Student: Which surface of the target does this antibody Fv cover? The target is glutaredoxin from a Eubacteriaceae bacterium, and these are the sequences.

Target: MKKVTIYSADACPWCVRAKRLMDANDIKYDEIKLEFDSKEFDELVERTKMQTVPQIFFGDELIGGFPELQAIVDQGKFEEMIK

Starting design: VH: DVQLQESGPSLVKPSQTLSLTCSVTGDSITLNRWSWIRKFPGNRLEYMGYVDPYGNTYYNPSLKSRISITRDTSKNQYYLDLNSVTTEDTATYYCANQRLNYWGQGTLVTVSA VL: DIVLTQSPATLSVTPGNSVSLSCRASQSVSDNLHWYQQKSHESPRLLIKYISESVSGIPSRFSGSGSGTDFTLSINSVETEDFGMYFCQQGKQLPKTFGGGTKLEIK

Folding the sequences together gives this model.
Amino acid sequence: MKKVTIYSADACPWCVRAKRLMDANDIKYDEIKLEFDSKEFDELVERTKMQTVPQIFFGDELIGGFPELQAIVDQGKFEEMIK
Amino acid sequence: DVQLQESGPSLVKPSQTLSLTCSVTGDSITLNRWSWIRKFPGNRLEYMGYVDPYGNTYYNPSLKSRISITRDTSKNQYYLDLNSVTTEDTATYYCANQRLNYWGQGTLVTVSA
Amino acid sequence: DIVLTQSPATLSVTPGNSVSLSCRASQSVSDNLHWYQQKSHESPRLLIKYISESVSGIPSRFSGSGSGTDFTLSINSVETEDFGMYFCQQGKQLPKTFGGGTKLEIK
């Protein structure tokens, strides 16, 4: 089972929605909260080429943000993708 | 690569609103924080504020609520409005990305009667 | 606001000599201190990020050092294209702030 990781920040409505979606579907996840004006966030952006949060990973694979997570959950593909 | 271009009037009369546009190419306006910075005569730089991907804004308190930053996502543009200008608002205005590593060319705005 | 104080205000140098520019912060900015060059009629150009990290396309003669509140930009063997304004900038606390600048000019 792959670990779900969400990179998030304060004052991020889509981060809240992503966490609520995962909670509602009994999806366990680790949260890494970052500040936008930080070296750690710059390093994440260089790795993923995404400049926004949330950034959601299944294991080492970047899934994307909230819309991508929502689509996976709506299509019933979550359990398949974390195997 | 990201490119930014400022546009707007070069001359504004005191008490009017200074309005500028930043046109962005190579990135989506909805996927980053976008800033305005100005440089006064005498080489002083002032960070004015930003708009973020969620439409939230930050404004430097030094601007005393005269500032508004908005965006039009269909045009991939964001805007600066500075109300009730005085000659002390004469400066070169720049748009820039969140990390301040991409800047527009700057536009000189003179406030004069 | 975090005040960044740059010294000297003007630095006259003969090309080929090395120089150091100082930036002091009114409170700790951790590693969130960056250096910019601005030549006449140009936009600011990022030289060094996070105290000492190199930036792609910037000559290696530019280097940064320091910590906390005291920071230095060093230029080894100044070239004629290096003359212009140099600014430090902190991003630790909003509003982001810039130093007053150091003008590097030919002696």

Tutor: It covers the patch from C12 to W14, the stretch from F36 to D42 where a loop runs into a helix, and the loop from Q51 to V53. All the structures and outcomes we discuss are computed predictions, and none is an experimental measurement.

Binder residues carry H: for the heavy chain or L: for the light chain, while target residues have no prefix. Numbering is sequential along each chain. Each trial is compared with the parent sequence, meaning the best design so far.

Student: What happens with H:N32→D and L:E53→T together?

Tutor: The pair is predicted to be beneficial. In CDR-H1, H:N32 hydrogen-bonds to Q51, whereas the aspartate only grazes Q51 and T52. In CDR-L2, threonine gives up the salt bridge from L:E53 to K39. Elsewhere, H:P53 loses its packing against T52 and L:Y50 its hydrogen bond to D42, but L:K49 now lies against D42 and forms a salt bridge with it.

Removing a nearby negative charge may free that lysine to engage the target, though neither edit can be credited alone. Both enter the parent sequence.

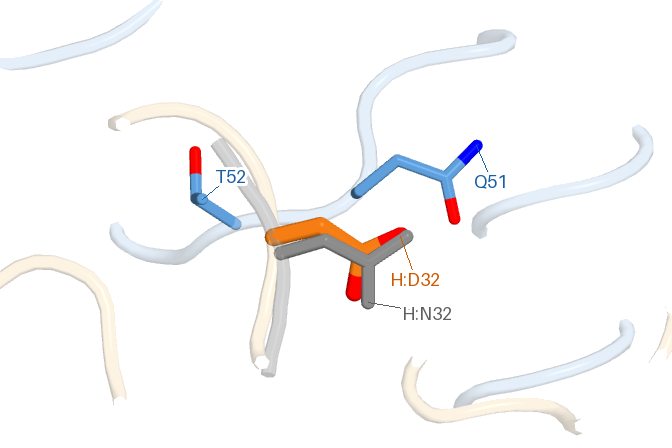
H:N32→D near Q51 and T52, with the old side chain in gray, the new one in orange and target residues in blue. Only one of the repeated predictions is pictured each time, with dashes for its possible hydrogen bonds; the description keeps to bonds found in a majority of the models.

Student: How about L:N32→R with L:Y50→L?

Tutor: This trial is predicted to be strongly deleterious. In the parent sequence, L:N32 of CDR-L1 hydrogen-bonds to the backbone of D37. L:Y50 of CDR-L2 bonds to the backbone of D37 and S38 and rests against S38, K39 and D42. The variant cannot be placed reliably on the target, so its contacts are unknown. Leucine lacks tyrosine's ring and hydroxyl, and arginine may be too long to replace asparagine. Neither edit is kept.

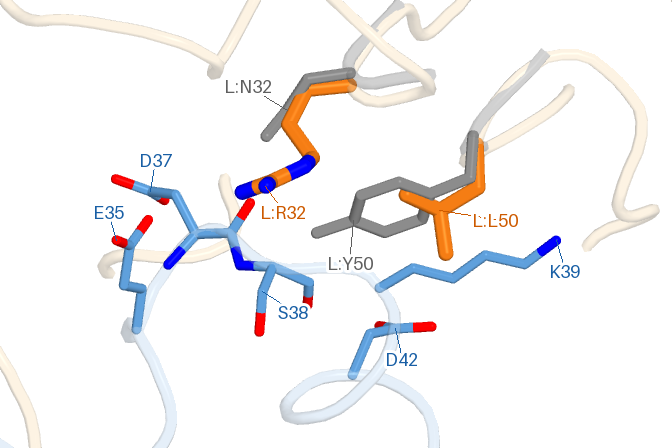
L:Y50→L and L:N32→R, with the variant laid onto the earlier design's pose near D37, S38, K39 and D42.

Student: What does L:K49→Y do?

Tutor: It is predicted to be strongly deleterious and is dropped. Although L:K49 is a framework residue, it packs against D42 and forms salt bridges with D42 and E46 in the parent sequence. With tyrosine, no dependable pose emerges. A bulky neutral ring probably cannot replace a positive charge beside these acids.

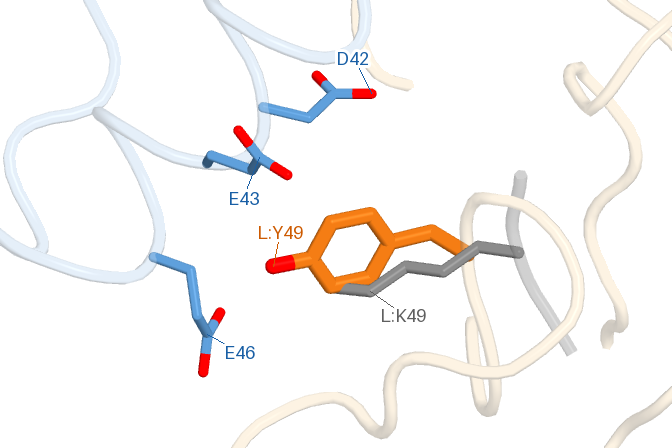
L:K49→Y beside target residues D42, E43 and E46.

Student: And L:K49→V combined with L:Y50→S?

Tutor: The prediction is again strongly deleterious, so the parent sequence stands. The variant's placement is uncertain, but valine cannot make lysine's salt bridges to D42 and E46, and serine is probably too small to cover S38, K39 and D42 as tyrosine does. The trial does not separate these effects.

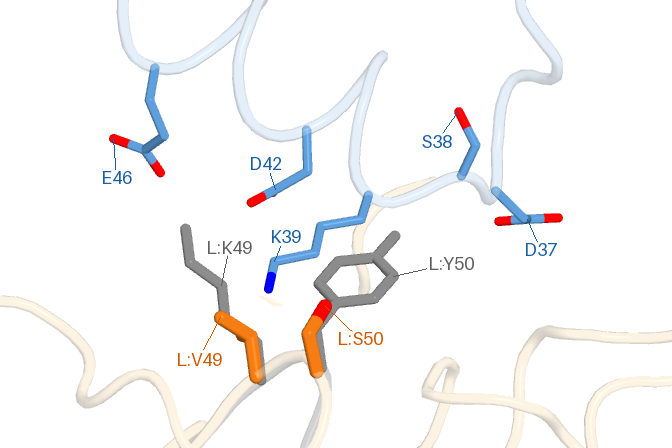
L:Y50→S and L:K49→V, with the variant superimposed on the earlier design's pose near S38, K39, D42 and E46.

Student: What about L:K49→N alone?

Tutor: That too is predicted to be strongly deleterious and is discarded. Asparagine is polar, but it is short and uncharged, and it yields no trustworthy pose. Since tyrosine also fails alone, I infer that this position needs a positive charge that can reach D42 and E46.

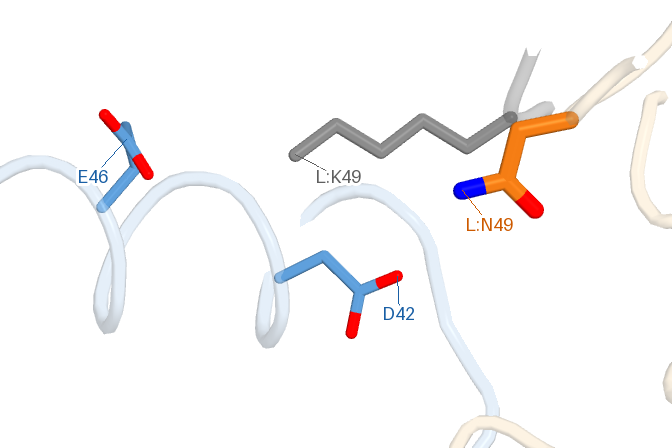
L:K49→N beside target residues D42 and E46.

Student: How do H:L31→K and H:T57→A fare?

Tutor: They are predicted to be beneficial together, and both join the parent sequence. Position H:31 in CDR-H1 only brushes Q51 and T52, whether it holds leucine or lysine. Position H:57 in CDR-H2 makes no lasting target contact before or after. The contacts do not explain the gain.

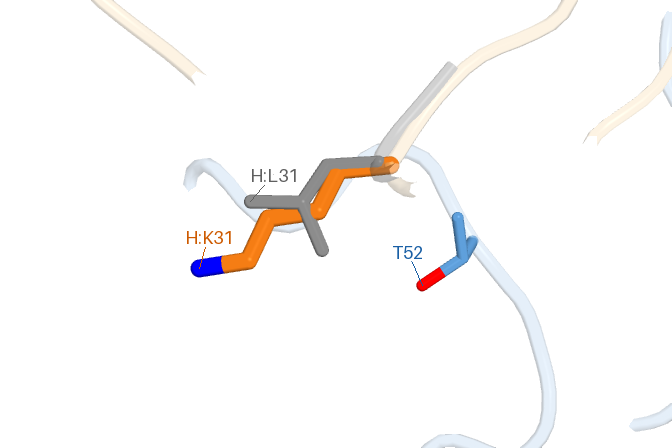
H:L31→K near target residue T52.

Student: What is the effect of H:Y54→R?

Tutor: It is predicted to be deleterious. In the parent sequence, this CDR-H2 tyrosine lies against P13 and W14, while arginine lies against A11 and P13. H:R99 gains a hydrogen bond to Q51, and H:D32 loses the packing it has by now against Q51. Proline and tryptophan offer ring surfaces that suit an aromatic partner, so leaving W14 may be part of the cost. Tyrosine stays.

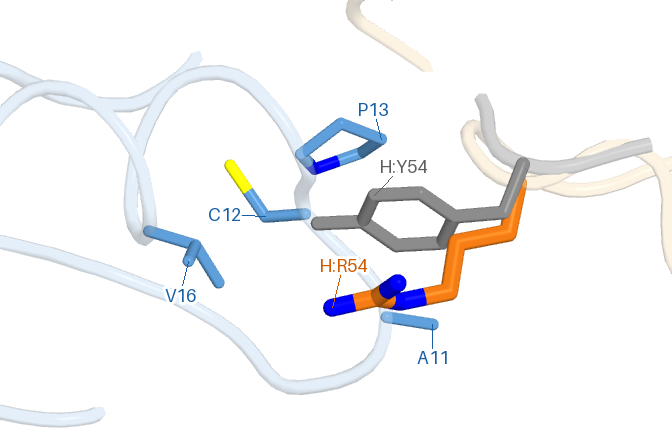
H:Y54→R near A11, C12, P13 and V16, with the old binder laid onto the new pose.

Student: Does L:K96→R change anything?

Tutor: Yes, the edit is predicted to be deleterious, so lysine remains. Either residue forms a salt bridge from CDR-L3 to D37, and the contacts give no reason for the difference. Perhaps arginine's broader tip fits less comfortably.

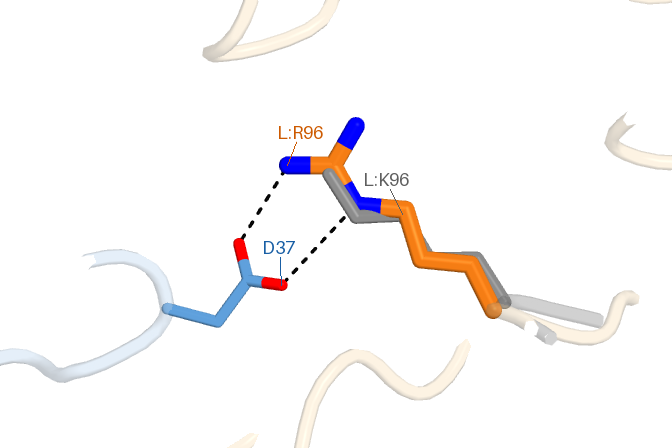
L:K96→R beside target residue D37.

Student: What comes of H:Y54→H with L:D31→N?

Tutor: The combination is predicted to be deleterious and is left out. Histidine keeps P13, trades W14 for A11 and hydrogen-bonds to the backbone of C12. Around it, H:T30 gains a hydrogen bond to W14, H:K31 settles against W14, and H:P53 against A11. However, H:D32 loses its packing with Q51, and H:R99 its salt bridge to E46. Position L:31 in CDR-L1 only skims K39 either way.

The new contacts may not repay those lost elsewhere, though the light-chain edit could also contribute.

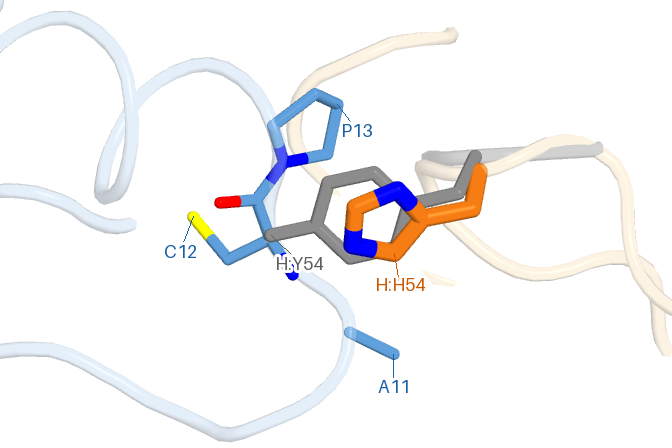
H:Y54→H near A11, C12 and P13, with the old binder superimposed on the new pose.

Student: And H:D27→S with H:D32→N?

Tutor: These CDR-H1 edits are predicted to be deleterious together. Position H:27 has no stable target contact in either form, H:32 packs against Q51 in both, and L:Y50 gains a hydrogen bond to the backbone of D37. Both edits remove negative charge, but the contacts leave the result unexplained. The parent sequence keeps its aspartates.

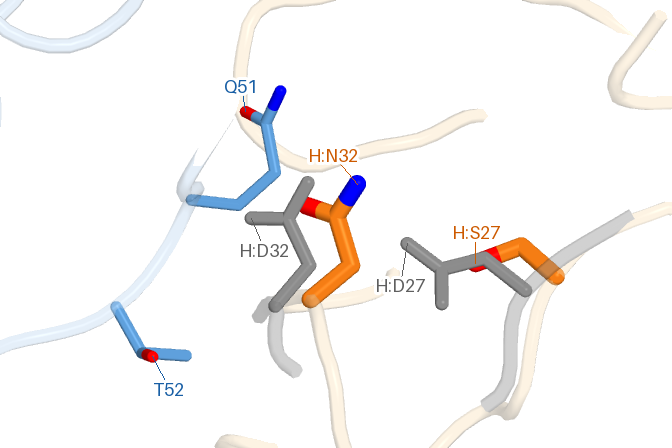
H:D32→N and H:D27→S, shown with target residues Q51 and T52.

Student: How does H:R99→L turn out?

Tutor: A strongly deleterious effect is predicted, so arginine is retained. From CDR-H3, H:R99 forms salt bridges with D42 and E46 and leans against V45, whereas leucine scarcely reaches D42. This acidic helix face, which L:K49 also engages, appears to need a long, positively charged partner.

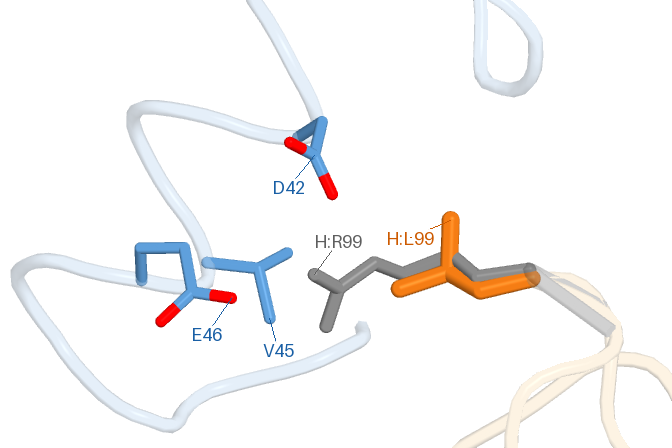
H:R99→L beside target residues D42, V45 and E46.

Student: What about H:D32→T plus L:Y50→K?

Tutor: That pair is predicted to be strongly deleterious and is not carried forward. It replaces the aspartate against Q51 and the tyrosine that bonds to the S38 backbone and covers S38, K39 and D42. No reliable arrangement results. Lysine might seem suited to D42, but it lacks a flat ring and could be repelled by K39. The heavy-chain edit may share the blame.

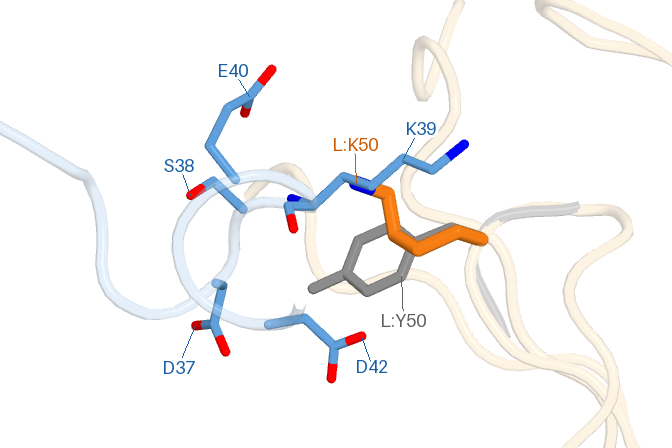
L:Y50→K, with the variant laid onto the earlier design's pose near D37, S38, K39 and D42.

Student: What does H:P53→E do?

Tutor: This edit is predicted to be beneficial and becomes part of the parent sequence. The CDR-H2 proline makes only glancing contact with T52, while glutamate packs against it. No salt bridge appears, so the gain may come from the longer side chain's reach, or from releasing proline's constraint on the backbone.

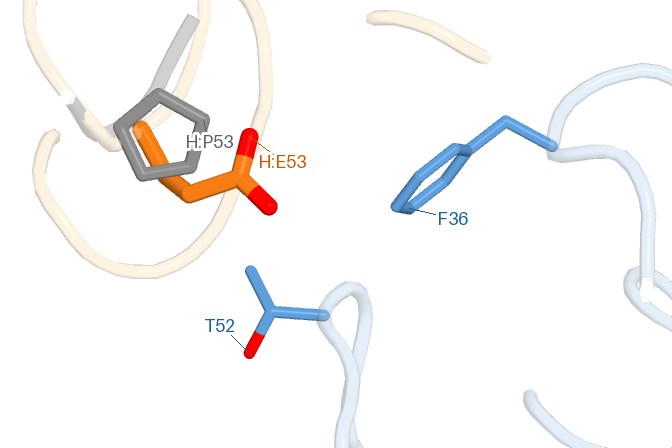
H:P53→E, shown with target residues F36 and T52.

Student: How about H:D27→K and L:K96→H?

Tutor: Together they are predicted to be strongly deleterious, and neither is adopted. Position H:27 goes from grazing Q51 to hydrogen-bonding with it, and H:R33 gains a bond to the Q51 backbone. But histidine at L:96 loses the salt bridge to D37 and hardly contacts it. Histidine is shorter than lysine and mostly neutral, so that loss is the likelier cause, although it is not isolated here.

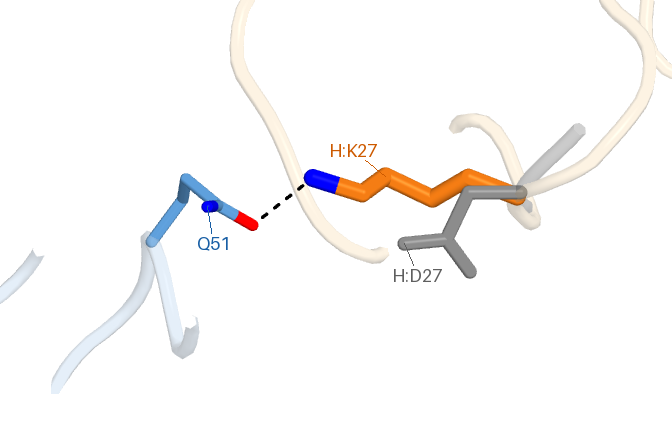
H:D27→K near target residue Q51.

Student: What follows from H:D32→G with H:Y54→F?

Tutor: The outcome is predicted to be strongly deleterious, leaving the parent sequence unchanged. Glycine gives up the packing against Q51 and merely brushes T52, while phenylalanine keeps P13 but loses W14. H:E53 no longer packs against T52, and H:Q98 loses its hydrogen bond to D37. In exchange, H:K31 meets T52, H:Q98 meets F36, and L:Y50 bonds to the D37 backbone. Glycine may loosen CDR-H1, the tyrosine hydroxyl may matter, or both.

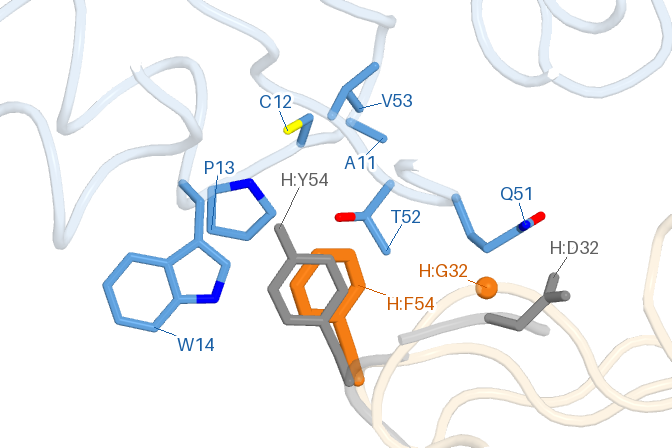
H:Y54→F and H:D32→G, shown with target residues P13, W14, Q51 and T52.

Student: And H:Y54→I by itself?

Tutor: Isoleucine is predicted to be deleterious and is not kept. It packs against P13 and W14 as tyrosine does, so the contacts alone do not account for this. Taken with the other replacements here, it suggests that tyrosine's particular shape and hydroxyl fit better than hydrophobic bulk alone.

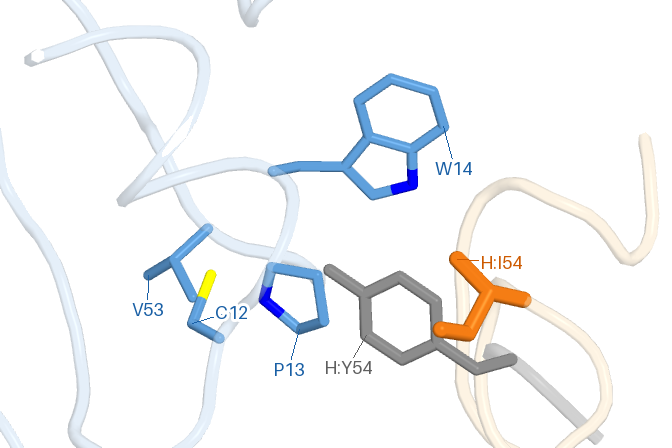
H:Y54→I beside target residues C12, P13, W14 and V53.

Student: What happens with H:D32→L and H:R99→H?

Tutor: They are predicted to be strongly deleterious and are set aside. The variant has no credible pose to compare with the parent sequence, where H:D32 meets Q51 and H:R99 engages D42, V45 and E46. Histidine probably lacks the charge and reach for that helix, as leucine seems to at the same position, but the H:32 edit may add to the damage.

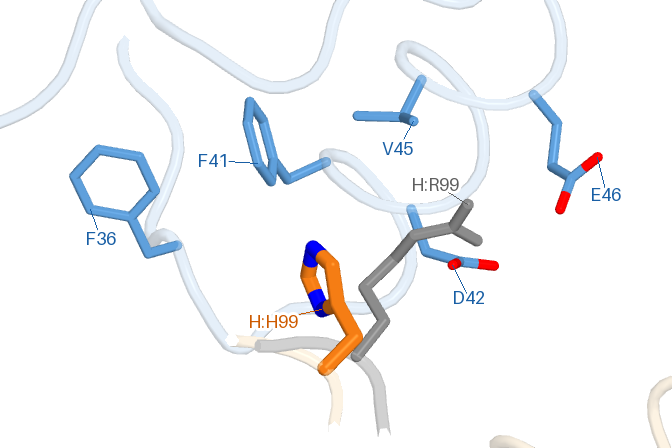
H:R99→H, shown with target residues F36, D42, V45 and E46.

Student: Which design is best overall?

Tutor: It is the one carrying H:L31→K, H:N32→D, H:P53→E, H:T57→A and L:E53→T. Relative to the start, this set is predicted to be strongly beneficial, and its interface is modelled with confidence.

Final design: VH: DVQLQESGPSLVKPSQTLSLTCSVTGDSITKDRWSWIRKFPGNRLEYMGYVDEYGNAYYNPSLKSRISITRDTSKNQYYLDLNSVTTEDTATYYCANQRLNYWGQGTLVTVSA VL: DIVLTQSPATLSVTPGNSVSLSCRASQSVSDNLHWYQQKSHESPRLLIKYISTSVSGIPSRFSGSGSGTDFTLSINSVETEDFGMYFCQQGKQLPKTFGGGTKLEIK

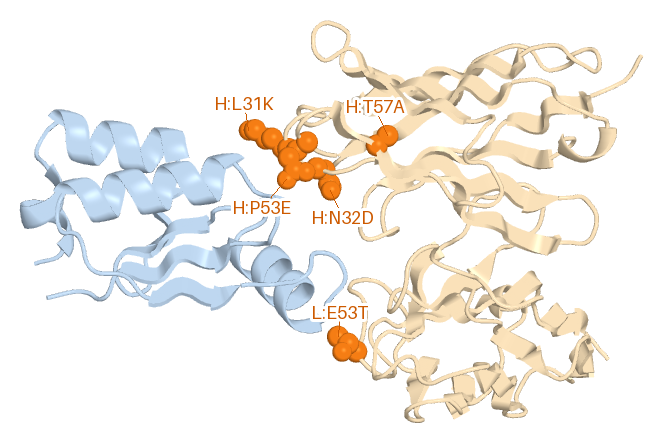
The whole final complex, with the target in pale blue, the binder in pale orange and side chains that differ from the start as orange spheres.

Student: So what does this target want from a binder?

Tutor: The predictions favor long, positively charged side chains facing its acids: L:K49 and H:R99 at D42 and E46, and L:K96 at D37, where lysine is preferred even to arginine. They favor tyrosine at H:54 against P13 and W14. Tyrosine also seems preferred at L:50, across S38, K39 and D42, though that evidence comes from paired edits.

Around these, glutamate at H:53 is favored over proline beside T52, and aspartate at H:32 beside Q51 is supported only in combinations. H:Q98 and L:N32 supply hydrogen bonds to D37, and H:R33 lies against F36, but none is edited alone.

The predictions argue against neutralizing the charges that face the acids, replacing either tyrosine, or accepting new contacts elsewhere at the price of a salt bridge to D37, D42 or E46.